Side-chain substitutions in a minibinder for ATP synthase subunit delta

The target was ATP synthase subunit delta from Selenomonadaceae, possibly a single domain of it.

Target sequence: MLNLQLAKKYAVAMFELAQEENKLVEYGKQLEEIRQLFAAKPELKAFMGNPQIQPKAKKELLNKIFGSDIEKSVHNFMLLLVDKRRITIIEEIVGEYQALSNEVLNIAVAHVTTAVALKEKQQKALTAKLEAITGKHIQLRTHIDKSIIGGVVVKIGDKLIDGSVTSKIKSLEKQLMAN

Starting binder sequence: SEEEEEEEEEMEVELYDPNGNVIARVRVRIFKNRIDIEIEVIPNEDGESVDELTALAIPTAAPLAAILYYIANQ

Here is the predicted structure of the unmutated complex.
Amino acid sequence: MLNLQLAKKYAVAMFELAQEENKLVEYGKQLEEIRQLFAAKPELKAFMGNPQIQPKAKKELLNKIFGSDIEKSVHNFMLLLVDKRRITIIEEIVGEYQALSNEVLNIAVAHVTTAVALKEKQQKALTAKLEAITGKHIQLRTHIDKSIIGGVVVKIGDKLIDGSVTSKIKSLEKQLMAN
Amino acid sequence: SEEEEEEEEEMEVELYDPNGNVIARVRVRIFKNRIDIEIEVIPNEDGESVDELTALAIPTAAPLAAILYYIANQ
Repeated sequence: MLNLQLAKKYAVAMFELAQEENKLVEYGKQLEEIRQLFAAKPELKAFMGNPQIQPKAKKELLNKIFGSDIEKSVHNFMLLLVDKRRITIIEEIVGEYQALSNEVLNIAVAHVTTAVALKEKQQKALTAKLEAITGKHIQLRTHIDKSIIGGVVVKIGDKLIDGSVTSKIKSLEKQLMAN
Repeated sequence: SEEEEEEEEEMEVELYDPNGNVIARVRVRIFKNRIDIEIEVIPNEDGESVDELTALAIPTAAPLAAILYYIANQ
């Protein structure tokens, strides 16, 4: 609860800086790589959250991991998070940044669950149809669940879209299964 | 002719108690075929024993070694 409010504040600050520097997408890619590393390496989060370790050592480790490969503003942001003792919520901060970035870029993420993998042609057709329905640029996140019966489950965002969009999604689902 | 094993990564970290005193130093060095972990503890009269401080340092040493090993194998 408090961590979410703090994450939003840091995310807004980084987002505004990225907009001013016209690097919204580039910083977003680097922040996403950082999020994935922290998610994949629990030992990194454990080290960064250890109060017996001084900021100097935490910063040194971050410098060893990322070196000069990331933008200076992203690097400085990470060092600020260490100094403020907020680096342990980096995953939440990046999540909030991406939500802000997606809204400005008119992007929606579509979670698609099928019993078998969609072929590239099917993915392209699904993306095109969803873009027509929503008016947004669609990023597909596909999942395979062999236990589903009778088709394709599509979720866009955190909420159901209005009924007209819901029925168009059901119509699209039927169309994909017919092929 | 020297069979010197070259160090690929190294980091030393100091651990502090709540009062700001150094209680341990952990040094990890990554070589091609081994990982060296050195733990130096600094006991005090009213504090924890050598064995207790060593046990407290291991939770730092293991994650540091894992991360440095990852960096060395990038």

All structures and binding effects described here were predicted by computer, and none was measured.

The first mutant combined Tyr16Asn and Thr60His in the binder. Tyr16, on the first strand, made a backbone-to-backbone hydrogen bond with the target's Gln52 and rested against its Gln54. Thr60, in the helix, hydrogen-bonded to the target's Asn50 and touched its Ile53. Predicted affinity was lower than for the parent, meaning the best design so far, which was therefore kept. The mutant could not be placed reliably on the target. Asparagine offers less surface than tyrosine, and histidine is bulkier than threonine, so either could have disturbed the fit against this target loop.

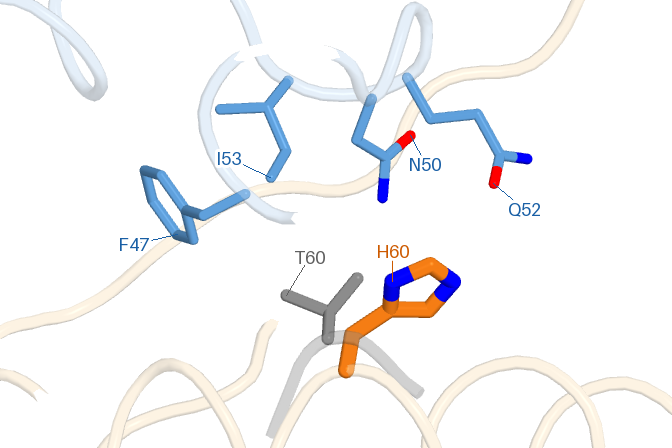
Thr60His laid onto the parent's pose, with the old side chain gray, the new one orange, and target residues Phe47, Asn50, Gln52 and Ile53 blue. Each close-up shows one of several predicted models, with close polar atoms joined by dashes; a bond that most other predictions lack is treated as absent in the text.

Glu9Leu and Met11His altered the start of the binder's strand. Glu9 formed a salt bridge with the target's Lys64, while Met11 lay against its Ala57, Glu60, Leu61 and Lys64. The calculation disfavored the pair and gave no dependable binding mode. Leucine cannot form a salt bridge, and histidine is more polar and less pliable than methionine. Either might account for the result.

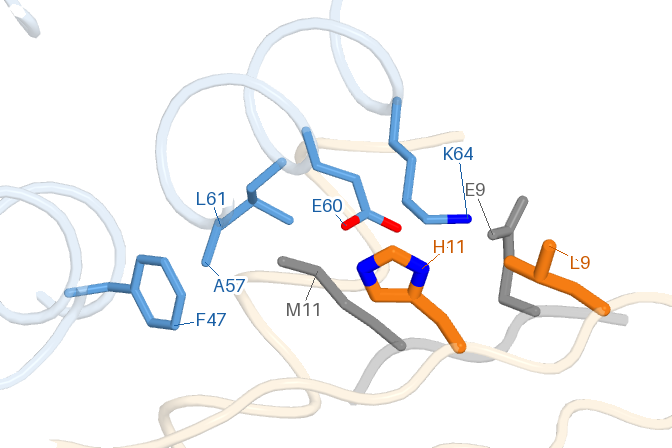
Glu9Leu and Met11His overlaid on the parent's pose, near target Phe47, Ala57, Glu60, Leu61 and Lys64.

Tyr16Glu came together with Ala62Gly. The binder's Tyr16 met the target's Gln52 and Gln54, whereas its Ala62 had no lasting target contact. These substitutions were predicted to weaken binding, and the position of the binder became uncertain. Glutamate lacks the flat ring that lay on Gln54, but glycine tends to destabilize helices, so the cause could lie at either site.

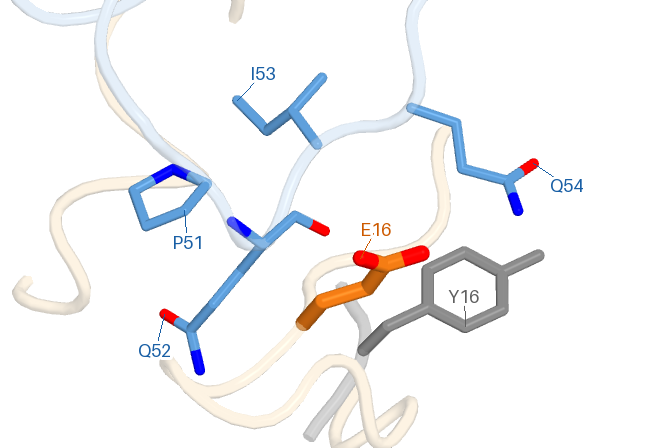
Tyr16Glu superimposed on the parent's pose, beside target Pro51, Gln52, Ile53 and Gln54.

In the binder's helix, Ile67Met was paired with Tyr70Lys. Ile67 nestled among the target's Glu43, Leu44, Leu61 and Ile65, and Tyr70 covered its Leu37 and Lys41. Predicted affinity decreased, and no well-defined complex emerged. Two shaped, largely nonpolar side chains had given way to flexible ones, and the new lysine may also have been repelled by the target's Lys41.

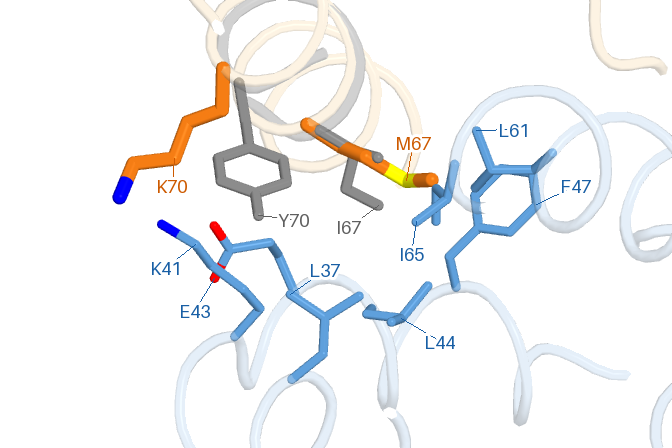
Ile67Met and Tyr70Lys set on the parent's pose, among target residues including Leu37, Lys41, Leu44, Leu61 and Ile65.

Glu10Gly removed the side chain from a binder strand residue whose backbone hydrogen-bonded to the target's Lys64. Predicted affinity increased, and this mutant became the parent. Gly10 kept the same hydrogen bond, which needs no side chain. The contacts do not explain the gain.

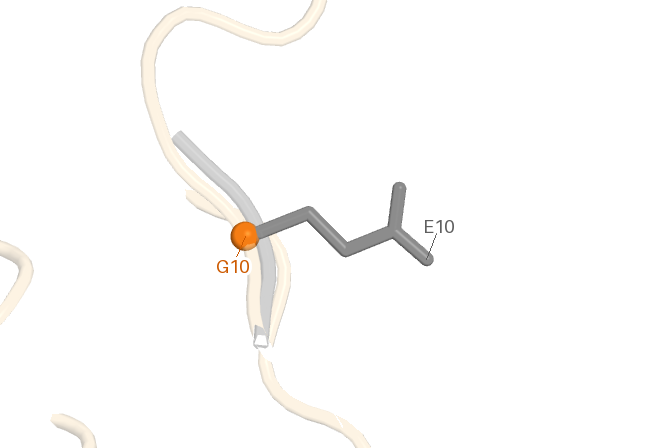
Glu10Gly, with no target residue near enough to be drawn.

Ile71Gln changed a binder helix residue that leaned on the target's Lys64 and Ile65. The mutant was far inferior by the score and had no trustworthy placement. Isoleucine suits both Ile65 and the hydrocarbon stem of Lys64. A polar amide there would probably give up water without finding a hydrogen-bonding partner.

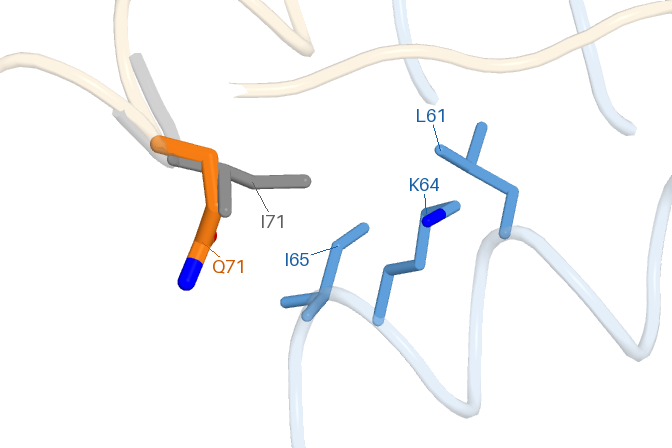
Ile71Gln beside target Leu61, Lys64 and Ile65.

Leu68Phe put a ring where the binder's leucine only grazed the target's Leu61 and Lys64. It was predicted to weaken binding greatly, and the model settled on no clear arrangement. Such light contact hardly explains so large an effect. The rigid ring may have crowded the interface or upset the binder's own packing.

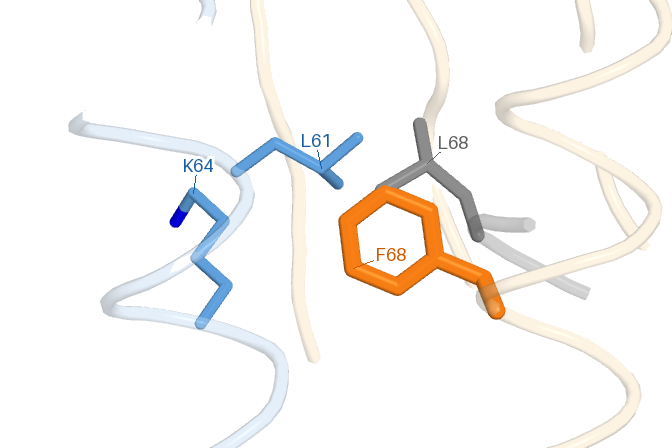
Leu68Phe next to target Leu61 and Lys64.

Leu68Tyr placed a hydroxyl-bearing ring at the same binder position, again replacing the leucine that brushed the target's Leu61 and Lys64. Predicted affinity was much lower, with no reliable docking. Since phenylalanine fared similarly, ring size or shape was a likelier cause than the hydroxyl.

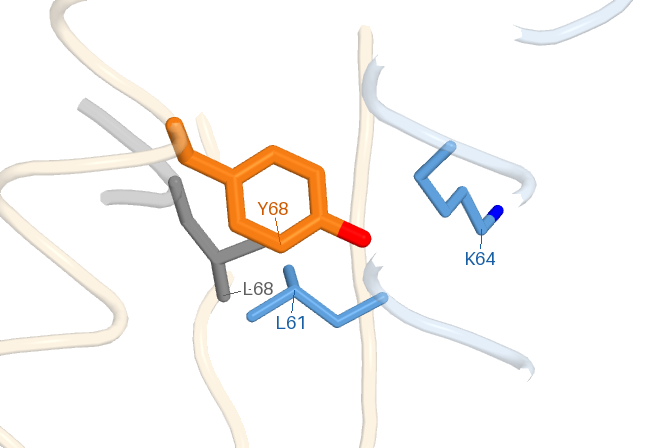
Leu68Tyr next to target Leu61 and Lys64.

Leu15Asn and Tyr16Asn changed adjacent residues of the binder's strand. Leu15 lay on the target's Gln52, and Tyr16 engaged its Gln52 and Gln54. The calculation strongly disfavored this mutant and left its binding mode unresolved. Asparagines provide little nonpolar surface and are poor strand formers, so both packing and backbone pairing may have suffered.

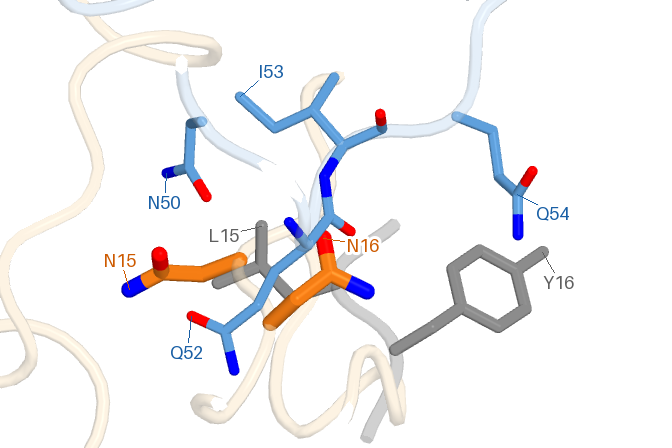
Leu15Asn and Tyr16Asn laid over the parent's pose, near target Asn50, Gln52, Ile53 and Gln54.

Val13Ala shortened a binder strand side chain that sat against the target's Phe47, Ile53 and Ala57. Predicted affinity decreased, and the complex was no longer modelled with confidence. Alanine probably left a gap in this hydrophobic patch, and it also favors a strand less than valine does.

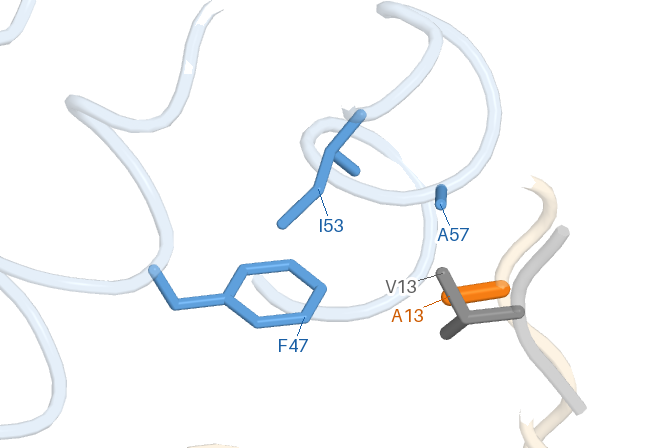
Val13Ala facing target Phe47, Ile53 and Ala57.

Tyr70Trp enlarged the binder's ring that lay over the target's Leu37 and Lys41. The substitution was predicted to strengthen binding and was carried forward with Gly10. Trp70 retained those contacts and also reached the target's Ile65. The broader indole ring likely buried more of the nonpolar surface there.

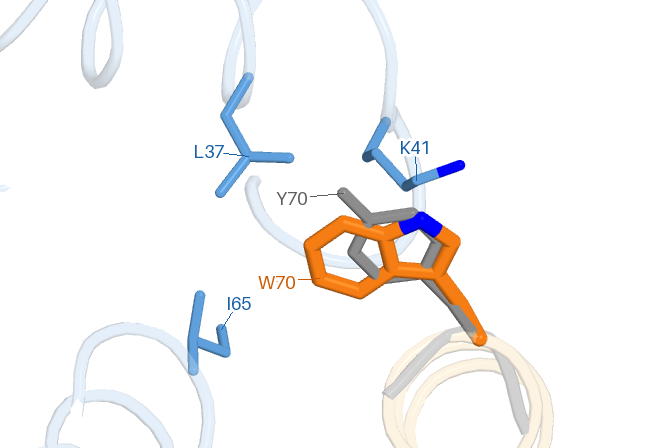
Tyr70Trp with target Leu37, Lys41 and Ile65.

Trp70Phe then replaced the binder's indole, which spanned the target's Leu37, Lys41 and Ile65, with a single ring. Predicted affinity was far lower than the parent's. Phe70 still met Leu37 and Lys41 but fell short of Ile65, as tyrosine had. Together, the three aromatic residues suggest that reach mattered at this position.

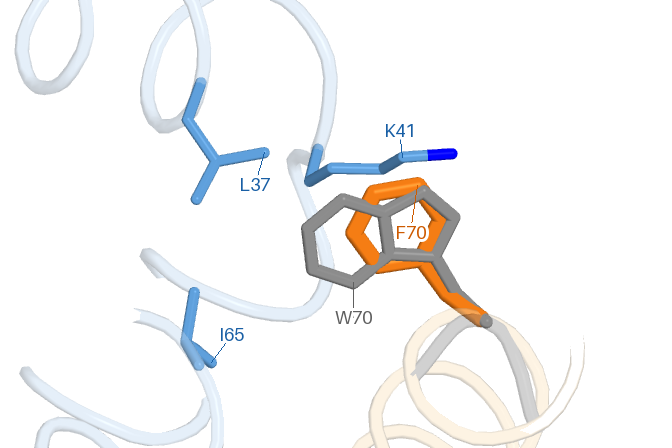
Trp70Phe with target Leu37, Lys41 and Ile65.

Leu15Arg and Tyr16His were introduced together, replacing the binder's leucine on the target's Gln52 and its tyrosine along Gln52 and Gln54. By the score, the mutant was greatly inferior, and its orientation on the target was unclear. A charged side chain and a smaller, more polar ring may have covered the loop poorly, though their effects could not be separated.

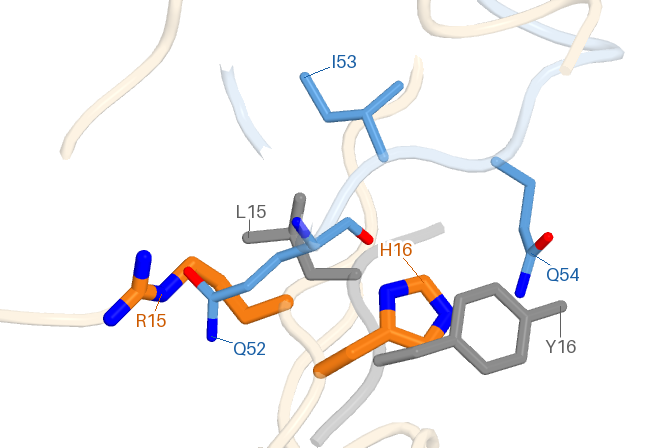
Leu15Arg and Tyr16His placed on the parent's pose, beside target Gln52, Ile53 and Gln54.

Pro63Leu changed a binder helix residue that touched the target's Glu43. It was disfavored by the calculation. Leu63 kept that contact and added the target's Ala46. Meanwhile, the binder's Ile67 gained the target's Phe47 but lost its Ile65, and the binder's Ala66 lost Glu43. The larger side chain may have nudged the helix into a poorer fit, so an added contact need not bring a gain.

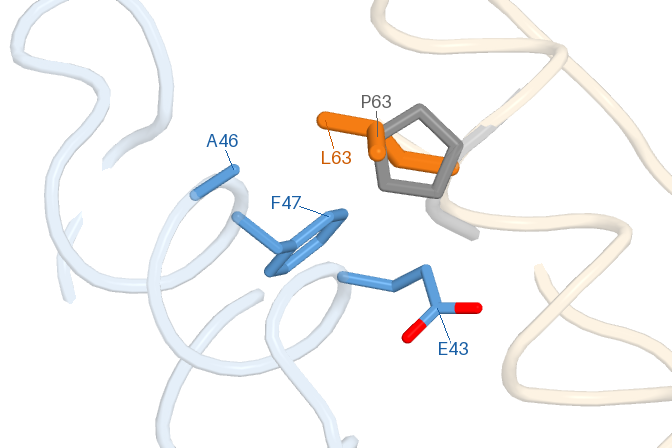
Pro63Leu near target Glu43, Ala46 and Phe47.

Tyr16Arg was combined with Asp46Ser. The binder's Tyr16 paired with the backbone of the target's Gln52 and lay on its Gln54, while the binder's Asp46 was in a loop with no persistent target contact. Predicted affinity decreased sharply. Arg16 preserved both interactions and Ser46 remained unengaged, but the binder shifted on the target. The contacts alone do not explain the loss, and either substitution could have caused the shift.

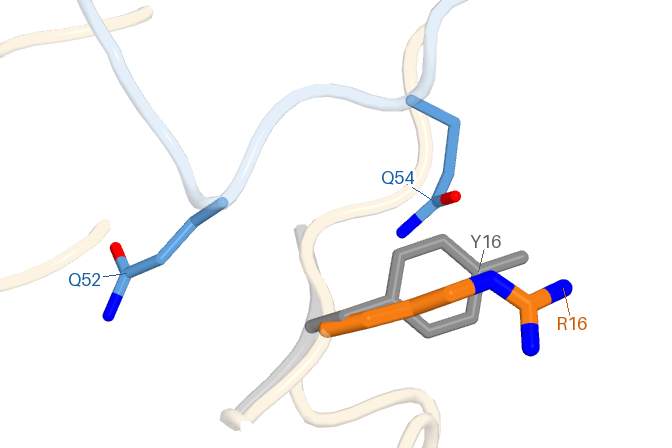
Tyr16Arg beside target Gln52 and Gln54.

Glu45Asp and Pro63Asn were made together. The binder's Glu45, in a loop, had no stable contact with the target, and its Pro63 touched the target's Glu43. Predicted affinity was higher, and both substitutions passed into the new parent. Asp45 made no steady contact either, and Asn63 still touched Glu43. The binder's Leu15 took over contact with the target's Ile53 from Thr60, and the binder's Ile67 lost the target's Ile65. A small polar residue may suit the neighborhood of Glu43 better than proline or leucine, but neither substitution was tested alone.

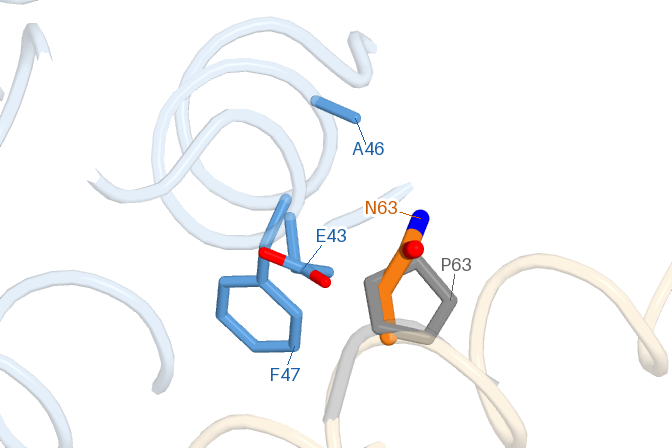
Pro63Asn near target Glu43, Ala46 and Phe47.

Thr60Val exchanged a hydroxyl for a methyl group at the binder residue that hydrogen-bonded to the target's Asn50. Predicted affinity was essentially unchanged, and the parent kept its threonine. Val60 gave up the hydrogen bond and leaned on the target's Ile53, which the binder's Leu15 no longer touched. The polar and nonpolar interactions seem to have been of similar worth.

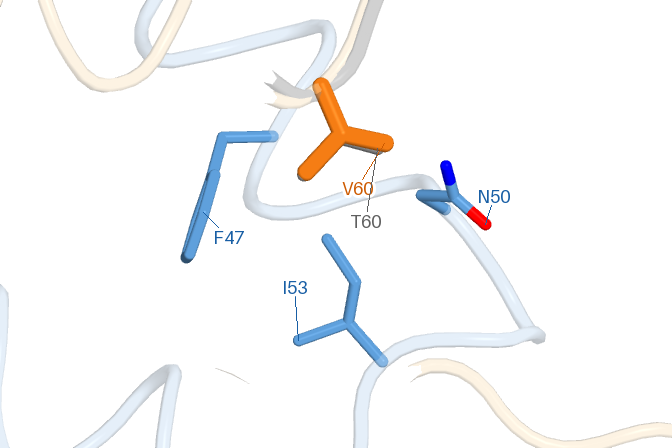
Thr60Val among target Phe47, Asn50 and Ile53.

Leu68Arg introduced a long, charged side chain where the binder's leucine skimmed the target's Leu61 and Lys64. The calculation disfavored it heavily and found no convincing placement. Repulsion from Lys64 may have contributed, but the uncharged rings had also fared badly here. Limited room would fit all three results.

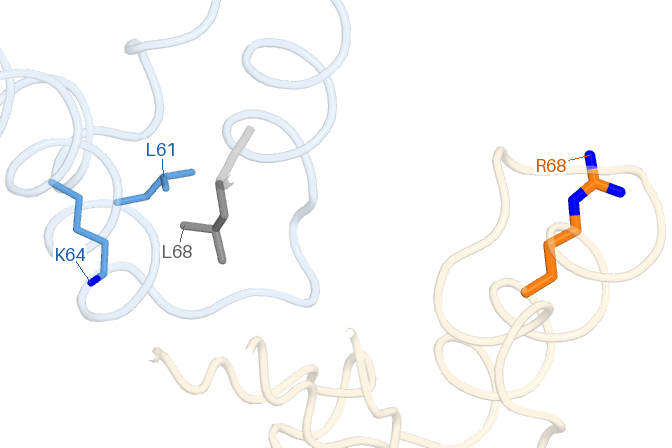
Leu68Arg overlaid on the parent's pose, next to target Leu61 and Lys64.

The best design overall carried Glu10Gly, Glu45Asp, Pro63Asn and Tyr70Trp. Its predicted affinity was much higher than that of the starting binder, and its interface was modelled with confidence.

Final binder sequence: SEEEEEEEEGMEVELYDPNGNVIARVRVRIFKNRIDIEIEVIPNDDGESVDELTALAIPTAANLAAILYWIANQ

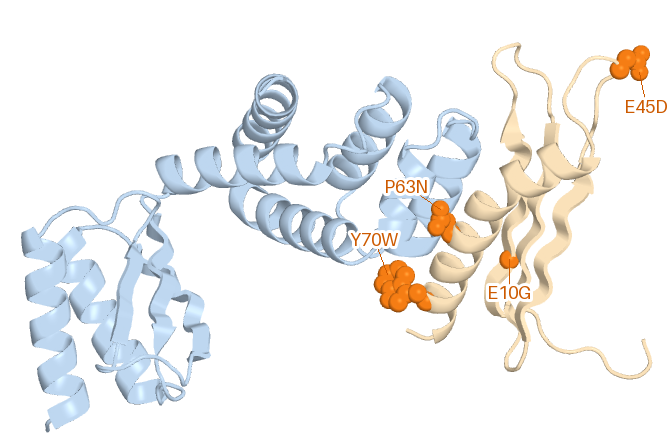
The whole final complex, with the target pale blue, the binder pale orange, and side chains that differ from the start as orange spheres.

For this target, the predictions favored nonpolar side chains from both the binder's strand and its helix. On the strand, Met11 covered the target's Ala57 and Leu61, and Val13 fitted against its Phe47 and Ile53. On the helix, Leu64 met the target's Phe47, Ile67 its Leu44 and Leu61, and Ile71 its Lys64 and Ile65. Binder position 70 did best with tryptophan, which reached from the target's Leu37 and Lys41 to its Ile65.

Polar interactions bordered this patch. The target's Lys64 took a salt bridge from the binder's Glu9 and a backbone hydrogen bond from Gly10. The target's loop from Gln52 to Gln54 was held by the binder's Leu15 and Tyr16, the latter hydrogen-bonding to both glutamines in the final model. Binder position 60 accepted threonine or valine about equally, and asparagine at 63, beside the target's Glu43, was favored in combination with Asp45.

The calculation argued against shrinking the binder's Val13 or Trp70, making Ile71 polar, enlarging Leu68, or putting leucine at 63. Every mutant that replaced Glu9, Met11, Leu15, Tyr16 or Ile67 was also disfavored, although each carried a second substitution, so the case for keeping any one of them was less certain.